Nanobody design against a Chryseobacterium MaoC family dehydratase

The target is a MaoC family dehydratase from an unclassified Chryseobacterium, possibly a single domain of it: MIIINNFNEYKSLEGQVLGYSAWHLIDQDQIDRFANATLDNQWIHTDQEKAEREGPFKSTIAHGYLTLSLIPYLWKQIADVRNVKMEINYGIENLKFGEAVLVNSAVKLKATVKSVIDLRGTIKVIVEAQLLIKDRTKPAYIGDVIFLYHFL

The starting binder is a nanobody (VHH): QVQLQESGGGLVQAGGSLRLSCAASGRIFSFYPMGWFRQAPGKEREFVAAVSSDGKSTYYADSVKGRFTISRDNAKNTVFLQMNSLKPEDTAVYYCAGSLSVEPEVDEEEYDYWGKGTQVTVSS

A model of the two together, with the target as the first chain:
């Protein structure tokens, strides 16, 4: 876990791969809980027998948005941004979903610092988020996550 | 941009000891797990040992457990491999490796930075 204490330290990481999270297993219980919380109970996510019999993957799959929603958890494993008065999850841009994440797949976040800009005391950071799937060559998604910071 | 440089290799008699050092430069070394790998002639590169970024967790291949000790000094940006009770089978090029993963792993594909290697030769 890299420690980032201020703007200058963050700026020095611009253009670099910051790190990879641990592997995280996505099991059926997590999928079912997300389905219930989001009211997205489509059979491809929740009905193991039907997904095996009739589905294109012969397995249930995680929601694309479930895999995206893991970013705050996985990001905290990679970076500890300190001396922060304010931090805002400002947006996500240019997100493209790729490979389906089958139940019981392991995923990890690859974070690359694309841009660190001081906008008159508000620090805008763009992090490229790529979710890797264990034993697969193509990611579950690639996109840009935008954080705003005020440092102390 | 971590650069890794191994030292301390050489020729040693069986039963002897060597200490390998790996100096890291220009980077935030203390935030990364580090490891040692080795490659004997005609063999694939294999895991030897790994240490967590804070130095508190260590992992060893079964073939070296009890004989080798990995450690790190984050103030000096240095990782060490103390090799005791050396055997001819320990003869290899030893590589220092660094990972951008939050946890040390045994698989070489999880390591992002590699040194050039140092030769260790154990004579019988």
């Amino acid at each position: 876990m890299i420690i980032i204490n201020n703007f200058n330290e963050y700026k020095s990481l611009e253009g670099q791969v910051l790190g990879y999270s641990a592997w995280h297993l996505i099991d059926q219980d997590q999928i079912d809980r997300f389905a219930n919380a989001t009211l997205d109970n489509q059979w491809i996510h929740t009905d193991q027998e039907k997904a095996e019999r009739e589905g294109p993957f012969k397995s249930t799959i995680a929601h694309g948005y479930l895999t995206l929603s893991l970013i705050p958890y996985l990001w905290k494993q990679i970076a500890d941004v300190r001396n922060v008065k304010m931090e805002i999850n400002y947006g996500i841009e240019n997100l493209k979903f790729g490979e389906a994440v089958l139940v019981n797949s392991a995923v990890k976040l690859k974070a690359t610092v694309k841009s660190v800009i001081d906008l008159r005391g508000t620090i805008k950071v763009i992090v490229e988020a790529q979710l890797l799937i264990k034993d697969r060559t193509k990611p579950a998604y690639i996109g840009d996550v935008i954080f705003l910071y005020h440092f102390l | 941009q971590v650069q890794l440089q191994e030292s301390g290799g050489g020729l040693v008699q069986a039963g002897g000891s060597l200490r390998l050092s790996c100096a890291a430069s220009g980077r935030i070394f203390s935030f990364y797990p580090m490891g040692w790998f080795r490659q004997a002639p005609g063999k694939e590169r294999e895991f030897v040992a790994a240490v967590s970024s804070d130095g508190k967790s260590t992992y060893y291949a079964d073939s070296v457990k009890g004989r080798f000790t990995i450690s790190r000094d984050n103030a000096k940006n240095t990782v060490f491999l103390q090799m005791n009770s050396l055997k001819p089978e320990d003869t290899a090029v030893y590589y220092c490796a660094g990972s951008l993963s939050v946890e040390p792993e045994v698989d070489e594909e999880e390591y992002d930075y590699w040194g050039k290697g140092t030769q260790v030769t154990v004579s019988s």

The site centres on two stretches of the target, Met1 to Ile3 and Val17 to Trp23. In the starting binder, Ile28 and Phe31 of CDR1 cover the hydrophobic first stretch. CDR3 runs along the second, where its Leu100 and Val102 make backbone hydrogen bonds with target Tyr20, and its Glu110 forms a salt bridge with nearby target Lys108. Residues are numbered sequentially along each chain, not by an antibody scheme. All structures and outcomes here are computed, not measured.

The first mutant, S101M+V102P+P104I in CDR3, comes out ahead of the starting design in the prediction and becomes the current lead. Ser101 only grazes target Tyr20 and Lys108, whereas the longer, nonpolar methionine rests against both. Pro102 stays on target Ser21 and Ala22 but gives up valine's contacts with Gln77 and Ile78 and its backbone bond to Tyr20. Position 104 has no stable contact either way. Elsewhere, binder Leu100 gains target Gly19, and binder Glu110 gains a hydrogen bond to target Trp23. Fuller packing and a stiffer loop may outweigh the losses, but this mutant cannot divide the credit.

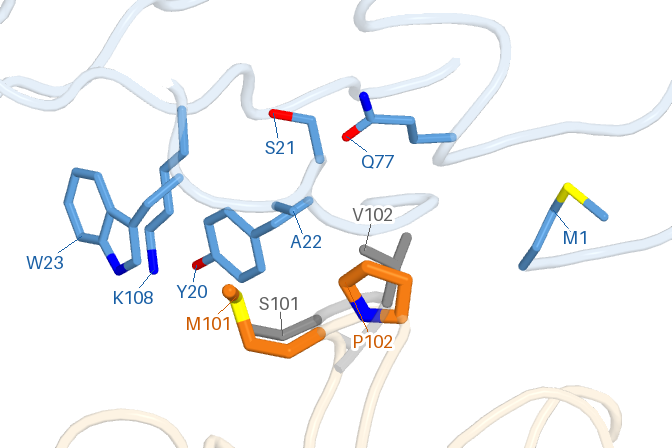
V102P and S101M, with old side chains in gray, new ones in orange and target residues, including Tyr20, Ala22 and Lys108, in blue. The close-ups each come from a single predicted structure, whose polar contacts are dashed; the text goes by what most predictions agree on, which may be fewer bonds.

S30K, in CDR1, ranks better and is carried forward. Neither serine nor lysine holds a contact with the target, so the contacts do not explain the gain.

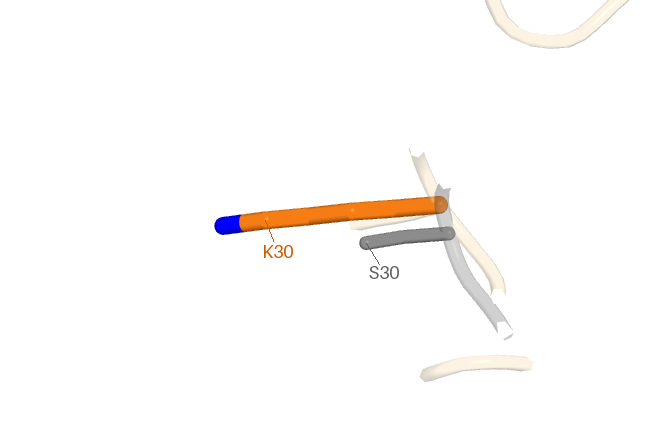
S30K, with no target residue near enough to draw.

With P102V, the modelled interaction gets far weaker. Proline's contacts with target Ser21 and Ala22 give way to a complex that cannot be placed reliably. Valine is accommodated in the starting design, so the loop in its present form may depend on the way proline's ring restricts the backbone.

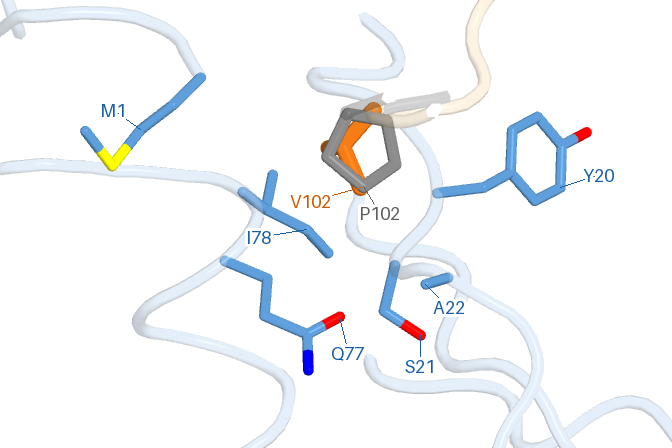
P102V beside target Tyr20, Ser21, Ala22, Gln77 and Ile78.

E110I falls far behind the current lead in the prediction. This CDR3 glutamate hydrogen-bonds to target Trp23 and pairs with the positive charge of Lys108. Isoleucine can do neither, which probably explains why no dependable binding position emerges.

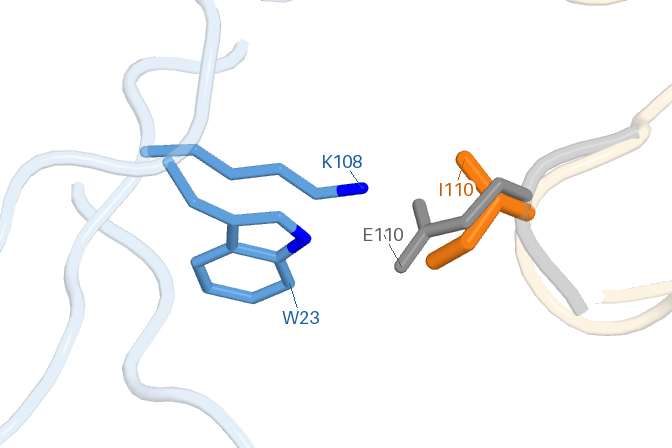
E110I, overlaid on the current lead's pose, with target Trp23 and Lys108.

The calculation strongly disfavors Y32V in CDR1. Tyrosine makes a hydrogen bond to the backbone of target Leu18, and with valine the binder's placement becomes uncertain. A short aliphatic side chain presumably lacks both the reach and the polar group for this spot.

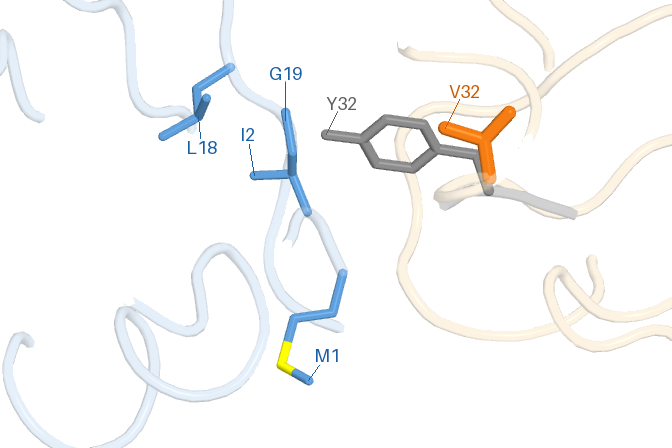
Y32V, overlaid on the current lead's pose, near target Ile2, Leu18 and Gly19.

F31P+Y32H ranks far worse. Binder Phe31 lies across target Met1, Ile2 and Ile3 and shares a backbone hydrogen bond with Met1, while binder Tyr32 bonds to target Leu18. Neither replacement keeps a lasting contact. The binder shifts, with its Ile28 leaving target Ile2, its Phe29 and Lys30 moving onto that residue, and Phe29 also reaching target Leu13. Proline has no aromatic ring or backbone NH, and histidine is shorter than tyrosine, so either change could be responsible.

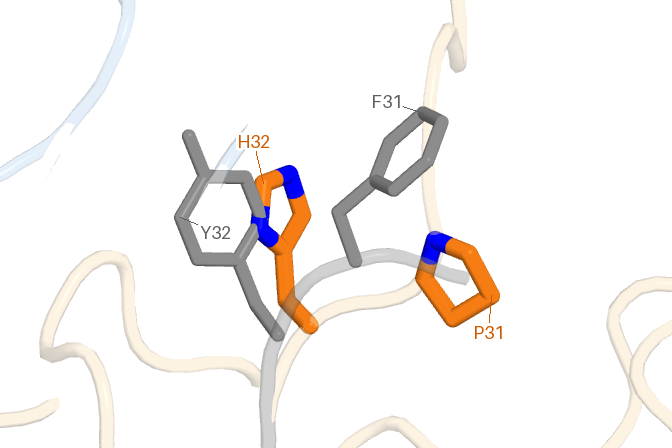
F31P+Y32H, with the earlier binder overlaid on the new pose and no target residue near enough to draw.

M101S+P102V, which restores two starting residues, is predicted to bind more weakly than the current lead. Val102 recovers the backbone bond to target Tyr20 and the contacts with Gln77 and Ile78, and binder Glu103 engages target Ala22 and Trp23. However, Ser101 merely brushes the surface, where methionine covers target Tyr20, Ala22 and Lys108. Binder Leu100 also loses target Gly19, and binder Glu110 loses target Trp23. The drop is smaller than for P102V alone, suggesting that the positions are coupled and that methionine at 101 works best with proline beside it.

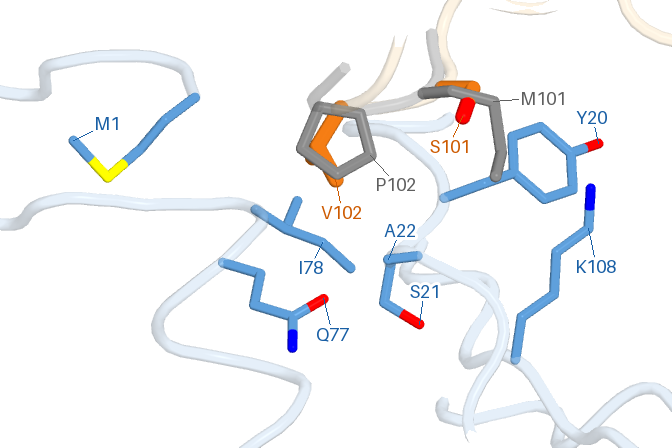
P102V and M101S among target Tyr20, Ser21, Ala22, Gln77, Ile78 and Lys108.

R27K leaves the ranking about the same, and the current lead keeps its arginine. That CDR1 residue only skims target Ile2, Ile3, Glu9 and Ser12, while lysine holds no contact. Swapping one positive side chain for another at the rim appears to matter little.

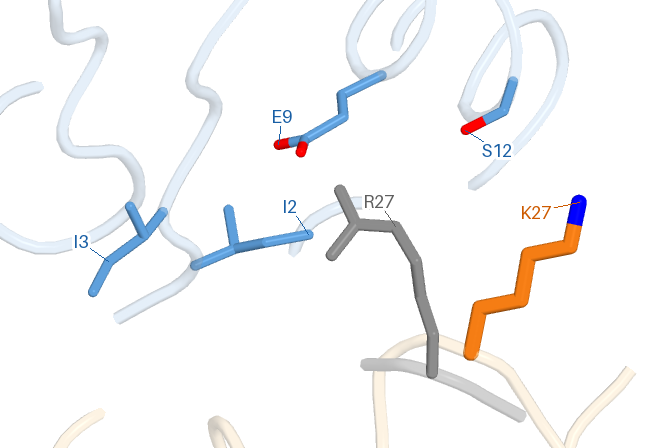
R27K near target Ile2, Ile3, Glu9 and Ser12.

P102L comes out far behind in the prediction. Proline sits against target Ser21 and Ala22, but the leucine mutant has no well-defined placement. As with valine, an open hydrophobic side chain does not substitute, which again points to proline's effect on loop shape.

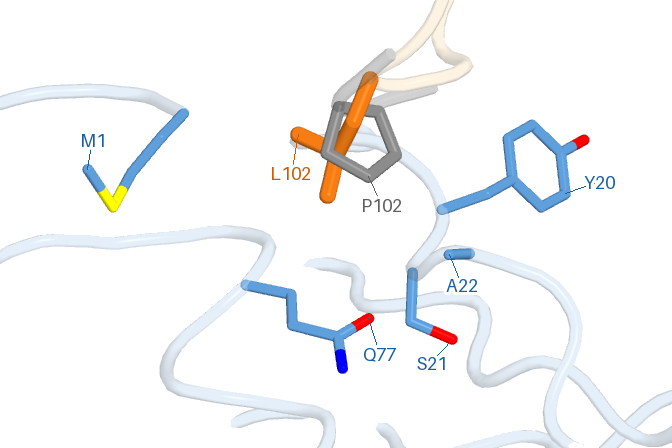
P102L beside target Tyr20, Ser21, Ala22 and Gln77.

R27K+I28F+L100F is heavily disfavored by the calculation. In the current lead, Ile28 touches target Ile2, and Leu100 lies over target Val17, Gly19 and Tyr20 while bonding to the Tyr20 backbone. The mutant gives no trustworthy complex to compare. Since R27K alone is about neutral, one or both of the bulky phenylalanines are the likely cause.

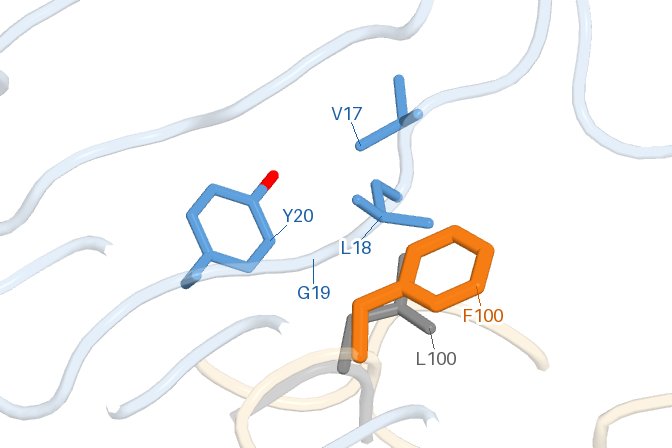
L100F, overlaid on the current lead's pose, along target Val17 to Tyr20.

Y32F+D112Y ranks far worse. Phenylalanine lacks the hydroxyl that presumably links binder Tyr32 to the backbone of target Leu18. In CDR3, a large ring replaces Asp112, which has only slight contact with target Tyr20. The binding position is left unresolved, and the two effects cannot be separated.

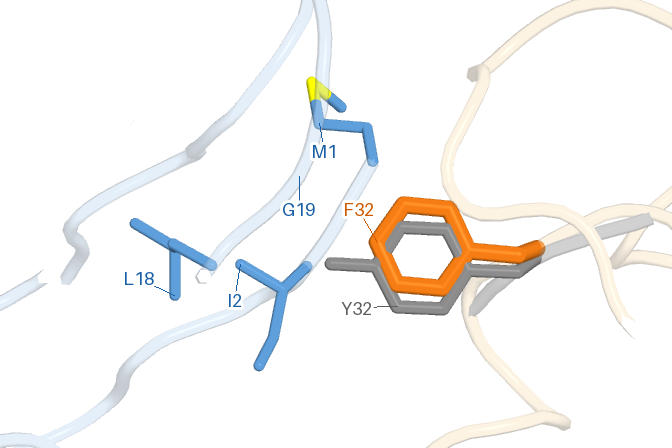
Y32F, overlaid on the current lead's pose, near target Met1, Ile2 and Leu18.

For F31Y+Y32F+M101Q, the modelled interaction gets weaker. Tyr31 still covers target Met1 to Ile3 but loses the backbone bond to Met1. Phe32 leans on target Ile2 without bonding to Leu18. Gln101 keeps target Tyr20 and hydrogen-bonds to Lys108, but leaves Ala22. Binder Leu100, Pro102 and Glu110 also lose target Gly19, Ala22 and Trp23, respectively. No single change can be blamed, though the complex evidently can be modelled without the Tyr32 hydroxyl, so D112Y may have contributed to the preceding result.

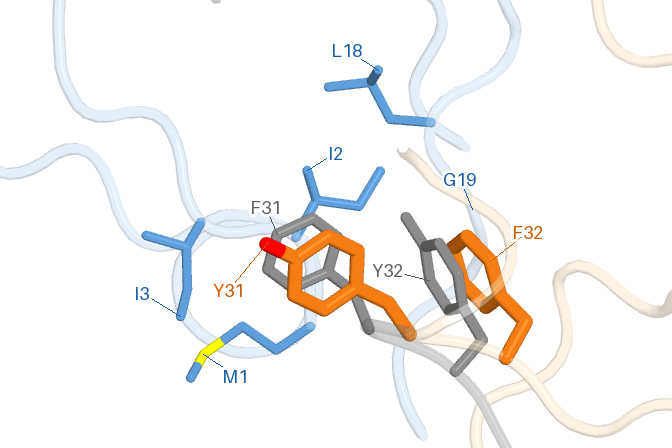
F31Y and Y32F against target Met1, Ile2, Ile3, Leu18 and Gly19.

L100K is predicted to bind far more weakly. Leucine covers the largely nonpolar patch of target Val17, Gly19 and Tyr20, and with lysine no convincing arrangement is found. The likely cost is burying a charge with no partner to balance it.

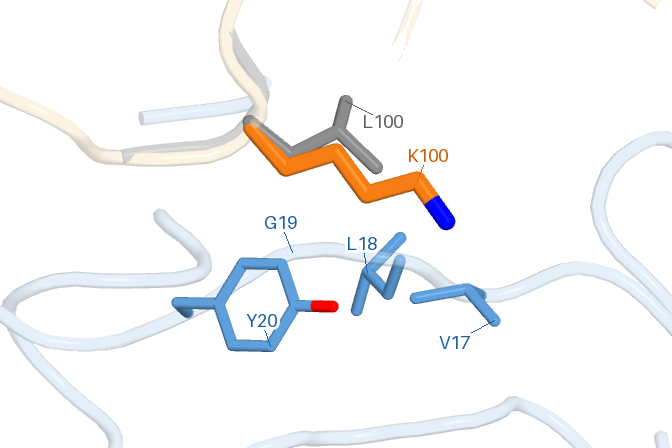
L100K, overlaid on the current lead's pose, with target Val17, Gly19 and Tyr20.

I28L+V106T is favored by the calculation and becomes the current lead. Leu28 keeps isoleucine's contact with target Ile2 and also reaches Leu13, perhaps because it branches farther from the backbone. CDR3 position 106 has no persistent contact as either residue. The wider hydrophobic contact is a plausible explanation, although neither change is tested alone.

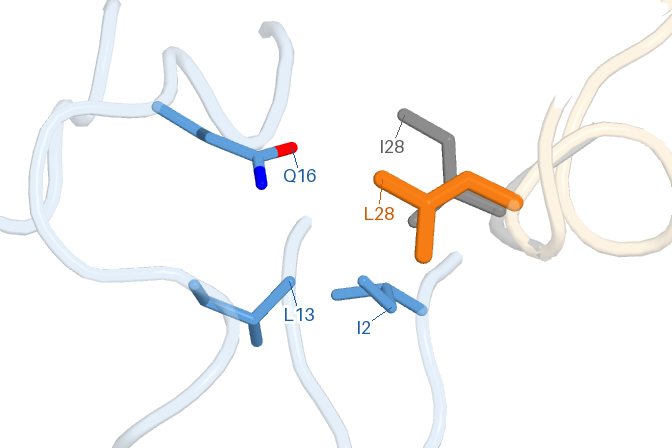
I28L beside target Ile2, Leu13 and Gln16.

F31Y+M101E+E103D ranks worse than this new lead. Tyr31 trades the backbone bond with target Met1 and the packing against Ile3 for a hydrogen bond to the Ile3 backbone, and binder Tyr32 gains one to the backbone of target Val17. Glu101 stays on target Tyr20 and forms a salt bridge with Lys108, but binder Glu110 loses its links to both Lys108 and Trp23. Binder positions 101 and 102 also leave target Ala22, while 103 has no stable contact before or after. The new glutamate may simply displace a better-placed partner of the same lysine.

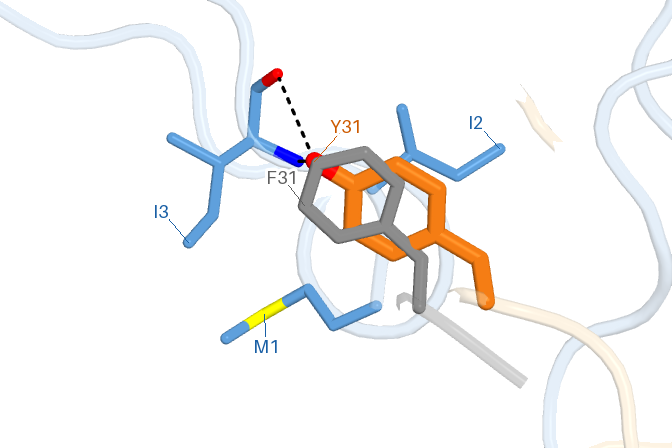
F31Y against target Met1, Ile2 and Ile3.

With L100M+E103D+E109S the modelled interaction gets stronger, and all three changes are kept. In the current lead, Leu100 touches target Gly19 and Tyr20 but no longer Val17. Methionine spans all of them and keeps the backbone bond to Tyr20, so its flexible, unbranched chain may follow this strand better. Binder positions 103 and 109 make no lasting contact in either form, but an indirect contribution cannot be excluded.

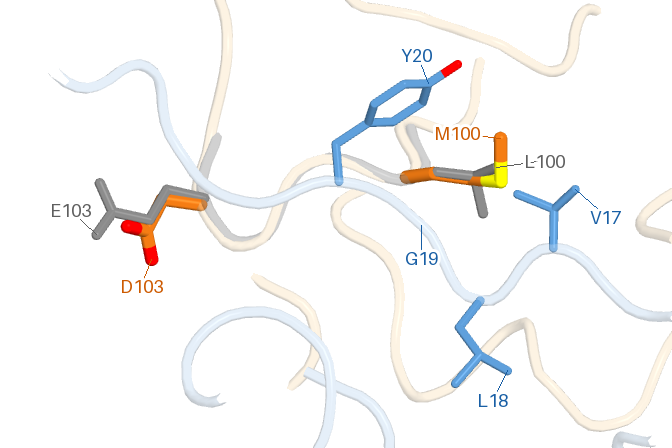
L100M and E103D, with target Val17, Leu18, Gly19 and Tyr20.

That mutant is the best design overall, carrying I28L+S30K+L100M+M101's original change S101M+V102P+E103D+P104I+V106T+E109S. It ranks far better than the start, and its predicted interface is moderately confident. Its sequence is: QVQLQESGGGLVQAGGSLRLSCAASGRLFKFYPMGWFRQAPGKEREFVAAVSSDGKSTYYADSVKGRFTISRDNAKNTVFLQMNSLKPEDTAVYYCAGSMMPDIETDESEYDYWGKGTQVTVSS

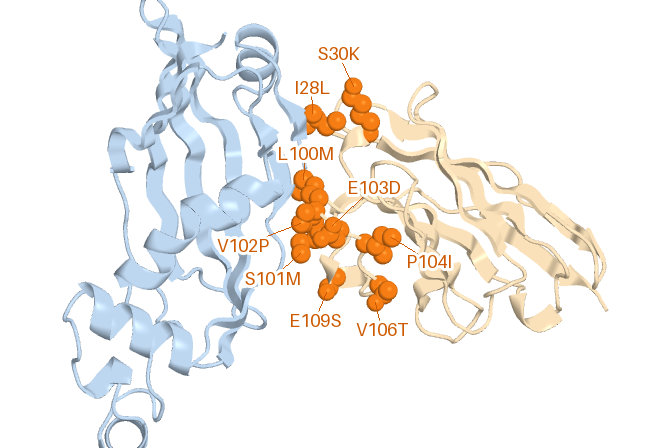
The whole final complex, with the target in pale blue, the binder in pale orange and side chains that differ from the start as orange spheres.

The predictions favor a binder that covers both stretches of the site with nonpolar side chains and secures them with hydrogen bonds. In CDR1, that means an aliphatic residue at 28 against target Ile2 and Leu13, phenylalanine at 31 over target Met1 to Ile3, and tyrosine at 32 reaching the backbone of target Leu18. Binder Arg27 bonds to target Ser12 in the final model, though lysine does about as well in an earlier lead. In CDR3, the preference is for methionine or leucine at 100 along target Val17 to Tyr20, methionine at 101 paired with proline at 102 over target Tyr20 to Ala22, and glutamate at 110 engaging target Trp23 and Lys108.

Single changes to the binder argue against lysine at 100, valine at 32, isoleucine at 110, and valine or leucine at 102 beside Met101. Phenylalanine at 28 or 100, proline or tyrosine at 31, histidine or phenylalanine at 32, polar residues at 101 and tyrosine at 112 are disfavored only in combinations, so those warnings are less certain. In these models, a new hydrogen bond or salt bridge is no assurance of a gain when neighbouring contacts are lost along with it.